# Reshaping a nanobody against a sigma-70 family factor

The starting design is a 120-residue nanobody that rests its CDR3 loop and neighbouring framework against a sigma-70 family RNA polymerase sigma factor from Eubacteriales, possibly a single domain of that protein. All structures and binding outcomes here come from computation, and none has been measured.

Target: MILIEDDRLAEALLGLSQKDREIFMMHWFLRMTDEQIAKYMDMARRTVNTRRQKAYRLLKELMGGEADD

Starting nanobody: QVQLVESGGGLVQPGGSLRLSCAASGFTFSSYTDSWVRQAPGEGFEWVSSISSDGTIKDGDSAKGRFTTSRDDAKNTLYLQMSNLQPEDTGVYYCATWSFLGGGQIAASWGQGTQVTVSS

Folding the sequences together gives this model.
């Protein structure tokens, strides 16, 4: 069980759109591929890849470079 | 504390069926996105299916046409009905759930998994 209460992570997640937060969780937590997320969200795979990479970059910057894969 | 306990795995012949269960305690499934994920021996995790809080079901390619995901809110239990099982379906099946709680907080949990073995 994971309850994420880190203030920096919370602030970073609030800075993402709802769709971007969902993409992050599907990839980070559920280990879904961009192709699987694309099917889930009814989005193009390339769009998922771009938004996922942007979300990870933002989280990494806000957390001082400690963001996970 | 949130707990997820999977059950219903076992050894089955090709073409067979199994129903997996995931009992939740410490939270209510219907408020979360609930998922099945599997891991074959020596491979990474593969998303199988999800059911969202509003009841919308999404299936991965491995589940399409063969597996049915459902949720029984009265029992707070997630199910995966698997049919026409094949050896490539062998693996550990996990339930996983997450929800955004507001204020940037996230509740997330994985179960310990239940083994499914399809012998040729």
């Amino acid at each position: 069980m994971i309850l994420i209460e880190d203030d920096r992570l919370a602030e970073a997640l609030l800075g993402l759109s709802q769709k971007d937060r969902e993409i992050f969780m599907m990839h980070w937590f559920l280990r879904m591929t961009d192709e699987q997320i694309a099917k889930y969200m009814d989005m193009a795979r390339r769009t998922v890849n771009t938004r996922r990479q942007k979300a990870y970059r933002l989280l990494k910057e806000l957390m001082g470079g400690e963001a996970d894969d | 504390q949130v707990q997820l306990v999977e059950s219903g795995g076992g050894l089955v012949q090709p073409g067979g069926s199994l129903r997996l269960s995931c009992a939740a305690s410490g939270f209510t499934f219907s408020s979360y996105t609930d998922s099945w994920v599997r891991q074959a021996p020596g491979e990474g995790f593969e998303w199988v299916s999800s059911i969202s809080s509003d009841g919308t079901i999404k299936d991965g390619d491995s589940a399409k046409g063969r597996f049915t995901t459902s949720r029984d809110d009265a029992k707070n239990t997630l199910y995966l009905q698997m049919s026409n099982l094949q050896p490539e379906d062998t693996g550990v099946y996990y339930c996983a759930t997450w929800s955004f709680l507001g204020g940037g907080q996230i509740a997330a949990s994985w179960g310990q998994g239940t083994q499914v073995t399809v012998s040729s």

Numbering runs sequentially along each chain, without an antibody scheme. CDR3 pairs its backbone with the target's I2–I4 strand and lays W98 and F100 on the helical surface around target M25. The nanobody's framework residues F45 and W47 cover target R31, M32, Q36 and Y40. Every mutation is in the nanobody and is made on the current lead, initially this design.

## 1. S35Y

Q: S35 in CDR1 rests against target L30. What does tyrosine do here?

A: It is predicted to be neutral and is not kept. Y35 retains L30 and reaches target Y40, so there seems to be room for a ring but little reward.

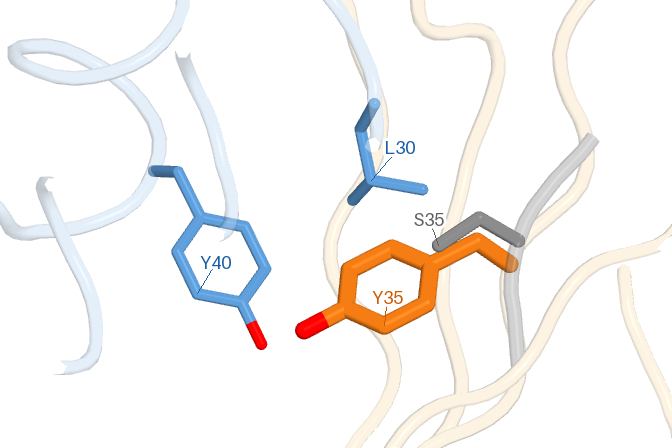
S35Y beside target L30 and Y40, with the old side chain gray, the new one orange and target residues blue. Each close-up shows one of several predicted models, with close polar atoms joined by dashes; the description keeps to bonds found in a majority of the models.

## 2. S35P + F100M + G103W

Q: S35 contacts target L30, F100 contacts target R21, E22 and M25, and G103 grazes target A10 and L14. How does this mutant fare?

A: It scores far below the current lead, with no reliable placement on the target. Adding proline or replacing glycine may strain the backbone, but the effects cannot be separated.

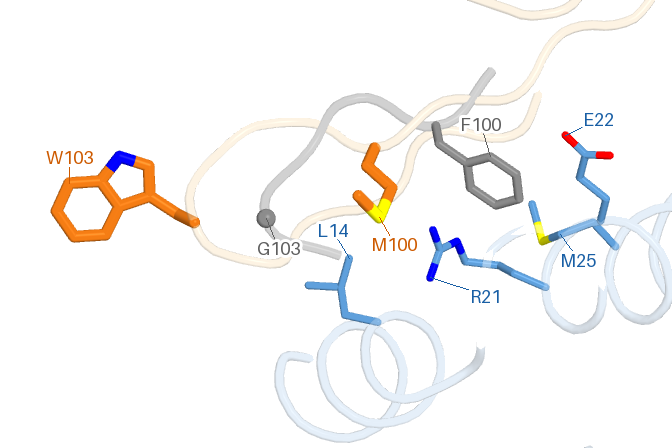
F100M and G103W with target L14, R21, E22 and M25.

## 3. G104M

Q: G104 in CDR3 skims target I4, A10, L13 and L14. Does methionine change the prediction?

A: Hardly, and the current lead stays. M104 meets target E11 and F100 gains target L14, while I106 loses target M25, perhaps an even trade.

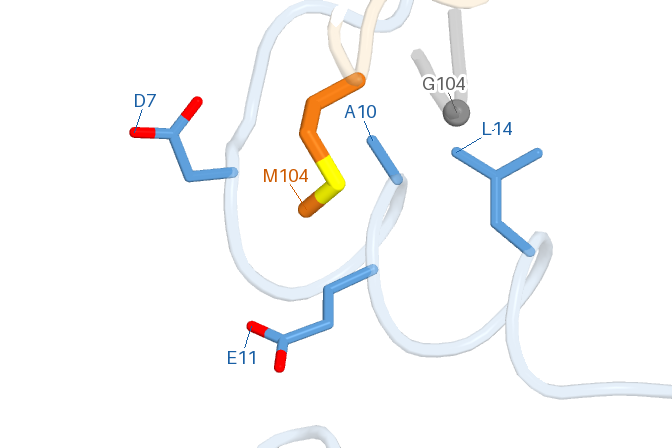
G104M with target D7, A10, E11 and L14.

## 4. A107S

Q: A107 lightly brushes target I2 and L3. What follows from adding a hydroxyl?

A: The predicted effect is strongly negative, and no dependable binding arrangement emerges. A polar group may be poorly suited to this hydrophobic strand.

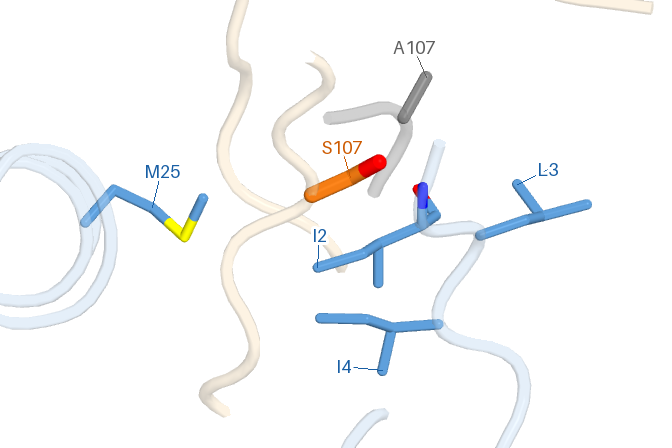
A107S, overlaid on the current lead's pose, with target I2, L3, I4 and M25.

## 5. I106L + A107L + S109M

Q: I106 shares a backbone hydrogen bond with target I4 and contacts I4, L13 and M25. A107 brushes target I2 and L3, and S109 meets target M1. How does this CDR3 combination compare?

A: The modelled interface improves, and the mutant becomes the current lead. L106, L107 and M109 contact target M25, L3 and M1 respectively, and F100 gains target L14. Extra hydrophobic cover along the strand may outweigh the lost hydrogen bond, though no single mutation can be credited.

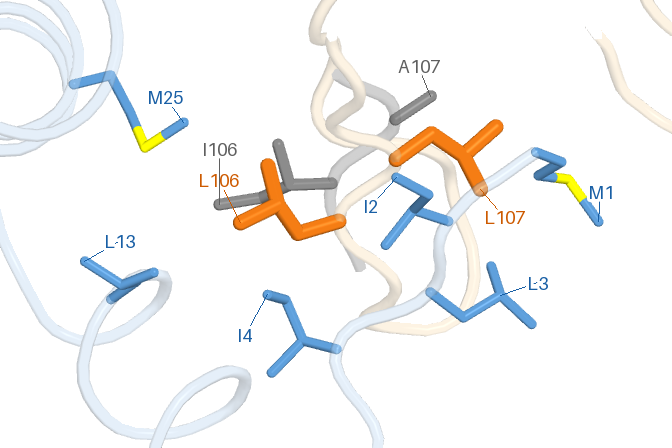
I106L and A107L with target M1–I4, L13 and M25.

## 6. W98M + L106W + M109Y

Q: W98 spans target E22, M25, F29 and L30, while L106 meets target M25 and M109 meets target M1. What if the aromatic rings are redistributed?

A: The mutant is predicted to bind worse and is dropped. W106 adds target I4 and R21, and Y109 adds target L3, but M98 loses E22 and F100 loses target L13. The additions may not replace a broad ring at 98.

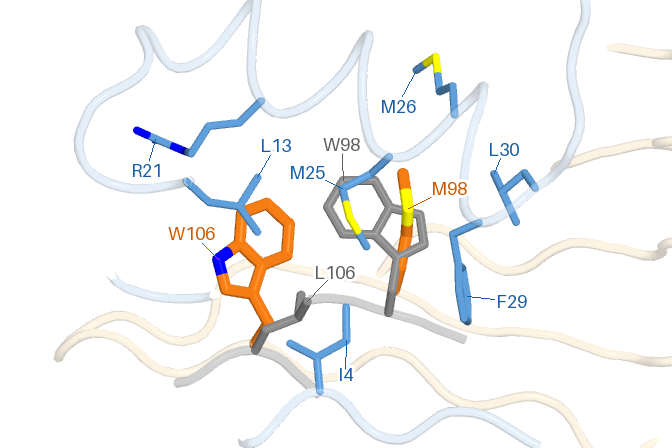
L106W and W98M with target residues including I4, R21, M25, F29 and L30.

## 7. A96W + T97Y + L106V

Q: At the base of CDR3, A96 lies against target F29 and T97 grazes it; further along, L106 meets target M25. What do two aromatics and a valine bring?

A: They are predicted to be highly deleterious, leaving the nanobody's placement uncertain. Crowding near F29 is one possible cause.

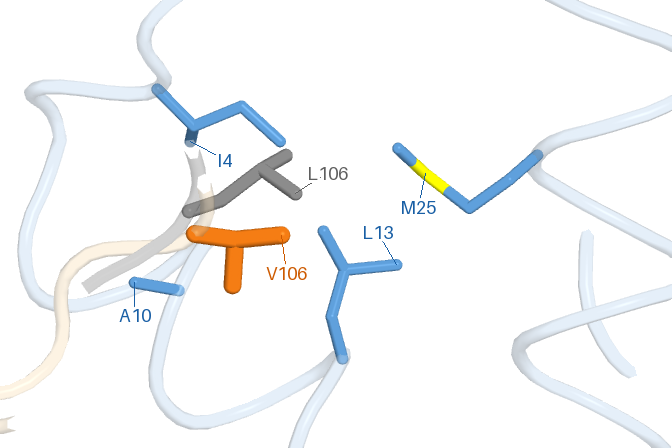
L106V with target I4, A10, L13 and M25.

## 8. W98Y + M109S

Q: W98 covers target E22, M25, F29 and L30, and M109 contacts target M1. How do smaller residues perform?

A: They score about level with the current lead and are not adopted. Y98 keeps those partners and hydrogen-bonds to E22, and framework V37 gains target L30, while S109 only skims the target. Gains around 98 may offset weaker packing at 109.

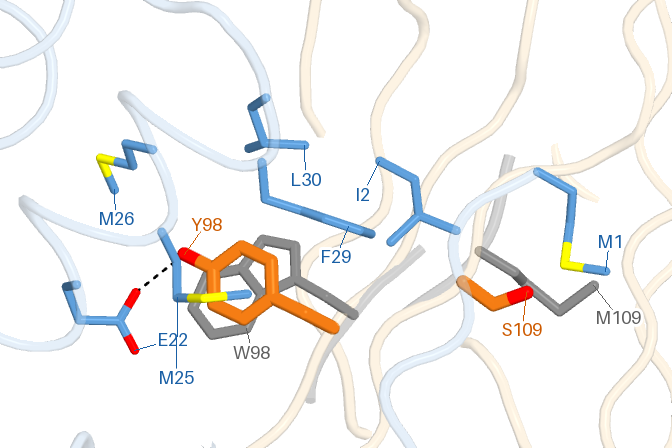
W98Y and M109S with target residues including M1, E22, M25, F29 and L30.

## 9. F100Y

Q: F100 now sits against target L13, L14 and R21. Does a hydroxyl on its ring matter?

A: Predicted binding is essentially unchanged, so phenylalanine stays. Y100 keeps only L14 and L106 loses target M25, but a new backbone hydrogen bond from A108 to target L3 may compensate.

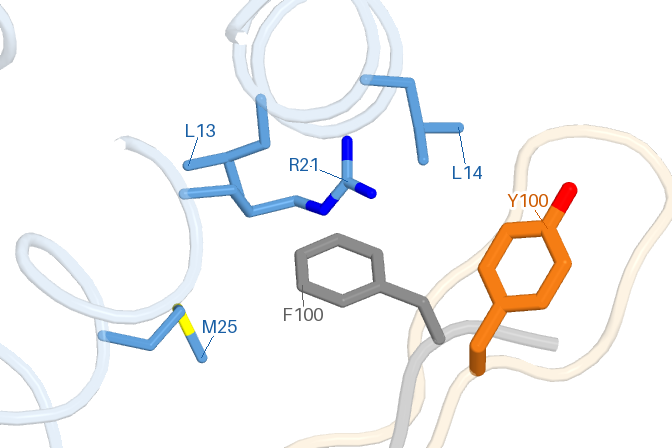
F100Y with target L13, L14, R21 and M25.

## 10. D34L + Q105R

Q: Neither D34 in CDR1 nor Q105 in CDR3 touches the target consistently. What happens when both change?

A: The predicted effect is positive, and both are carried forward. Neither new residue makes a lasting contact, so contacts do not explain the gain. Loop shape or a more positive net charge could contribute.

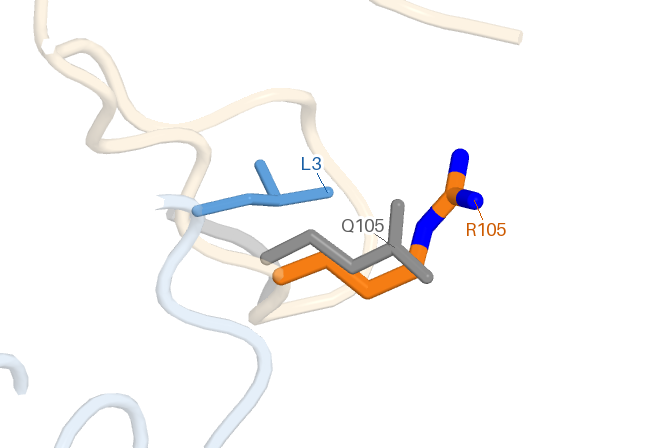
Q105R with target L3.

## 11. L101G + M109S

Q: L101 in CDR3 has no regular target partner, while M109 lies across target M1 and L3. What does trimming both do?

A: The modelled interface deteriorates, and the current lead stands. S109 forms a backbone hydrogen bond with target I2 but gives up the packing. Since M109S also appears in a neutral mutant, added flexibility from G101 may share responsibility.

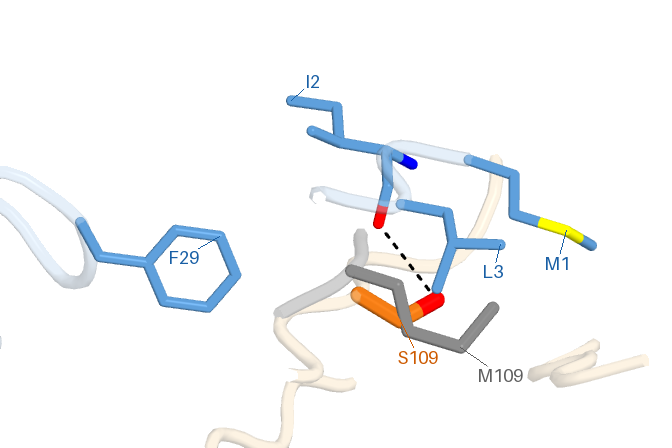
M109S with target M1, I2, L3 and F29.

## 12. S50I + G104A

Q: S50 in CDR2 just reaches target L30 and Y40, and G104 skims target A10 and L14. How are hydrophobic replacements received?

A: This mutant is predicted to bind much worse. I50 settles against Y40 and A104 stays peripheral, while W47, W98 and W110 lose target Y40, E22 and R31 respectively. Because position 104 earlier tolerates methionine, I50 displacing its neighbours is plausible, though not isolated.

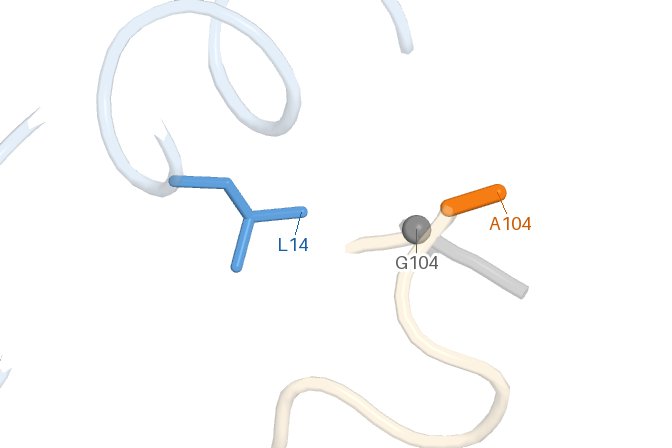
G104A with target L14.

## 13. A96V + T97W + L106Y

Q: A96 and T97 make glancing contact with target F29, A96 also with target L30, and L106 now rests on target A10. What if all three grow?

A: The result falls far below the current lead. V96 packs against F29 and L30, Y106 reaches target I4, L9 and A10, and W97 remains marginal. However, F100, M109 and W110 lose target A10, L3 and R31 respectively, suggesting that the bulk disturbs the wider fit.

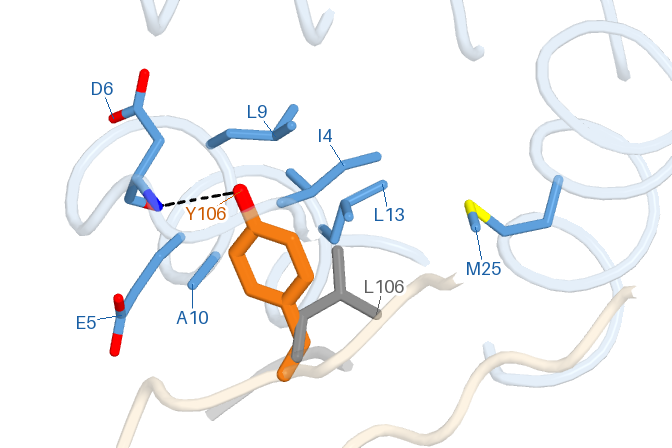
L106Y with target residues including I4, L9, A10 and L13.

## 14. S50E + G104S + L107K

Q: S50 lightly touches target L30 and Y40, as G104 does target A10 and L14, and L107 target L3. What do polar and charged residues do here?

A: Predicted binding drops sharply, with no trustworthy pose to inspect. Lysine beside the hydrophobic strand may echo A107S, although the other mutations could contribute.

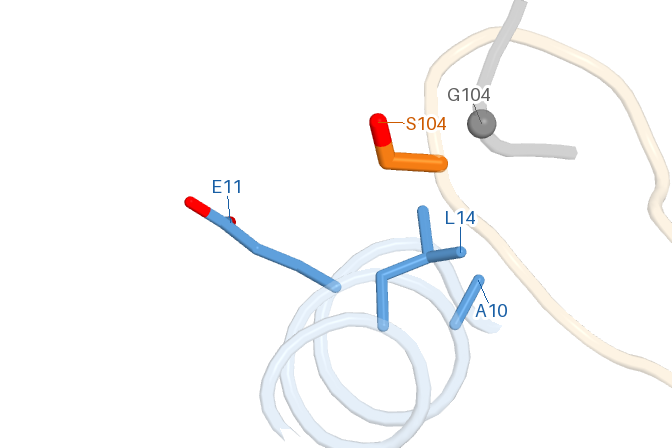
G104S, overlaid on the current lead's pose, with target A10, E11 and L14.

## 15. T97L + L107F

Q: T97 grazes target F29, and L107 grazes target L3. How do larger hydrophobic residues compare?

A: The modelled interface deteriorates severely. Neither new side chain gains firm contact. F100 trades target A10 and L14 for M25, and L106 trades target A10 for I4, suggesting that CDR3 shifts away from the A10–L14 helix.

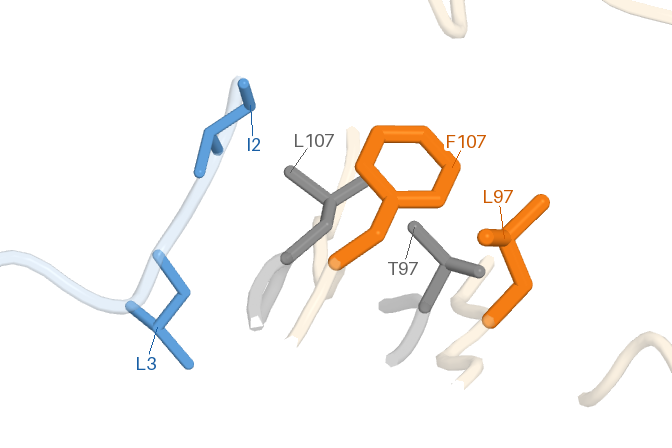
L107F and T97L with target I2 and L3.

## 16. F100L

Q: F100 contacts target A10, L13, L14 and R21. What happens when leucine replaces the ring?

A: The mutation is predicted to be beneficial and is kept. L100 holds the same partners, and L106 gains target L13. The smaller side chain probably lets both leucines fit against the helix.

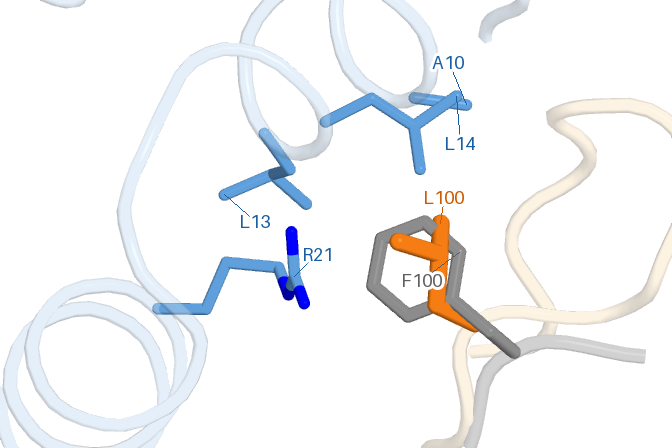
F100L with target A10, L13, L14 and R21.

## The resulting design

The best design overall is mutant 16, carrying D34L + F100L + Q105R + I106L + A107L + S109M. It is predicted to bind far better than the start, though confidence in its modelled interface is only moderate.

Final nanobody: QVQLVESGGGLVQPGGSLRLSCAASGFTFSSYTLSWVRQAPGEGFEWVSSISSDGTIKDGDSAKGRFTTSRDDAKNTLYLQMSNLQPEDTGVYYCATWSLLGGGRLLAMWGQGTQVTVSS

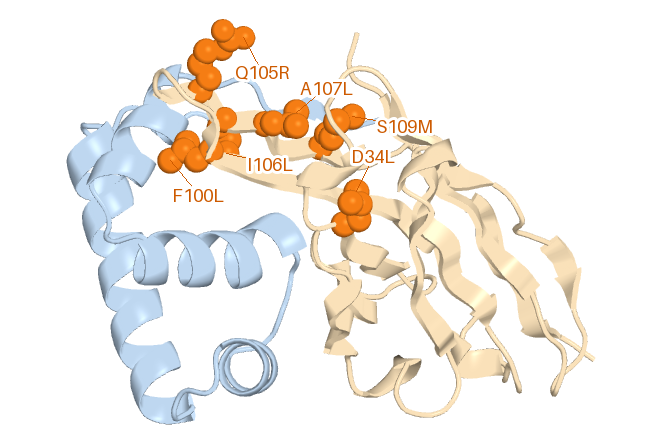
The whole final complex, with the target pale blue, the nanobody pale orange and side chains that differ from the start as orange spheres.

## What this target wants

The predictions favor hydrophobic side chains of fitting size across CDR3. Leucines at nanobody positions 100 and 106 suit the helix around target A10 and L13. An aromatic at 98 covers target E22, M25, F29 and L30, with tyrosine a possible alternative to tryptophan. Along the target's strand, nonpolar residues at 107 and 109 are favored, while nanobody A108 and W110 make backbone hydrogen bonds to target I4 and I2. Framework aromatics F45 and W47, never varied here, cover the target's L30–Y40 region.

The predictions argue against polarity at nanobody position 107. Less certainly, because the mutations come in groups, they also discourage enlarging 96 and 97 or replacing S50. Added contacts alone are a poor guide, since they often cost existing ones elsewhere.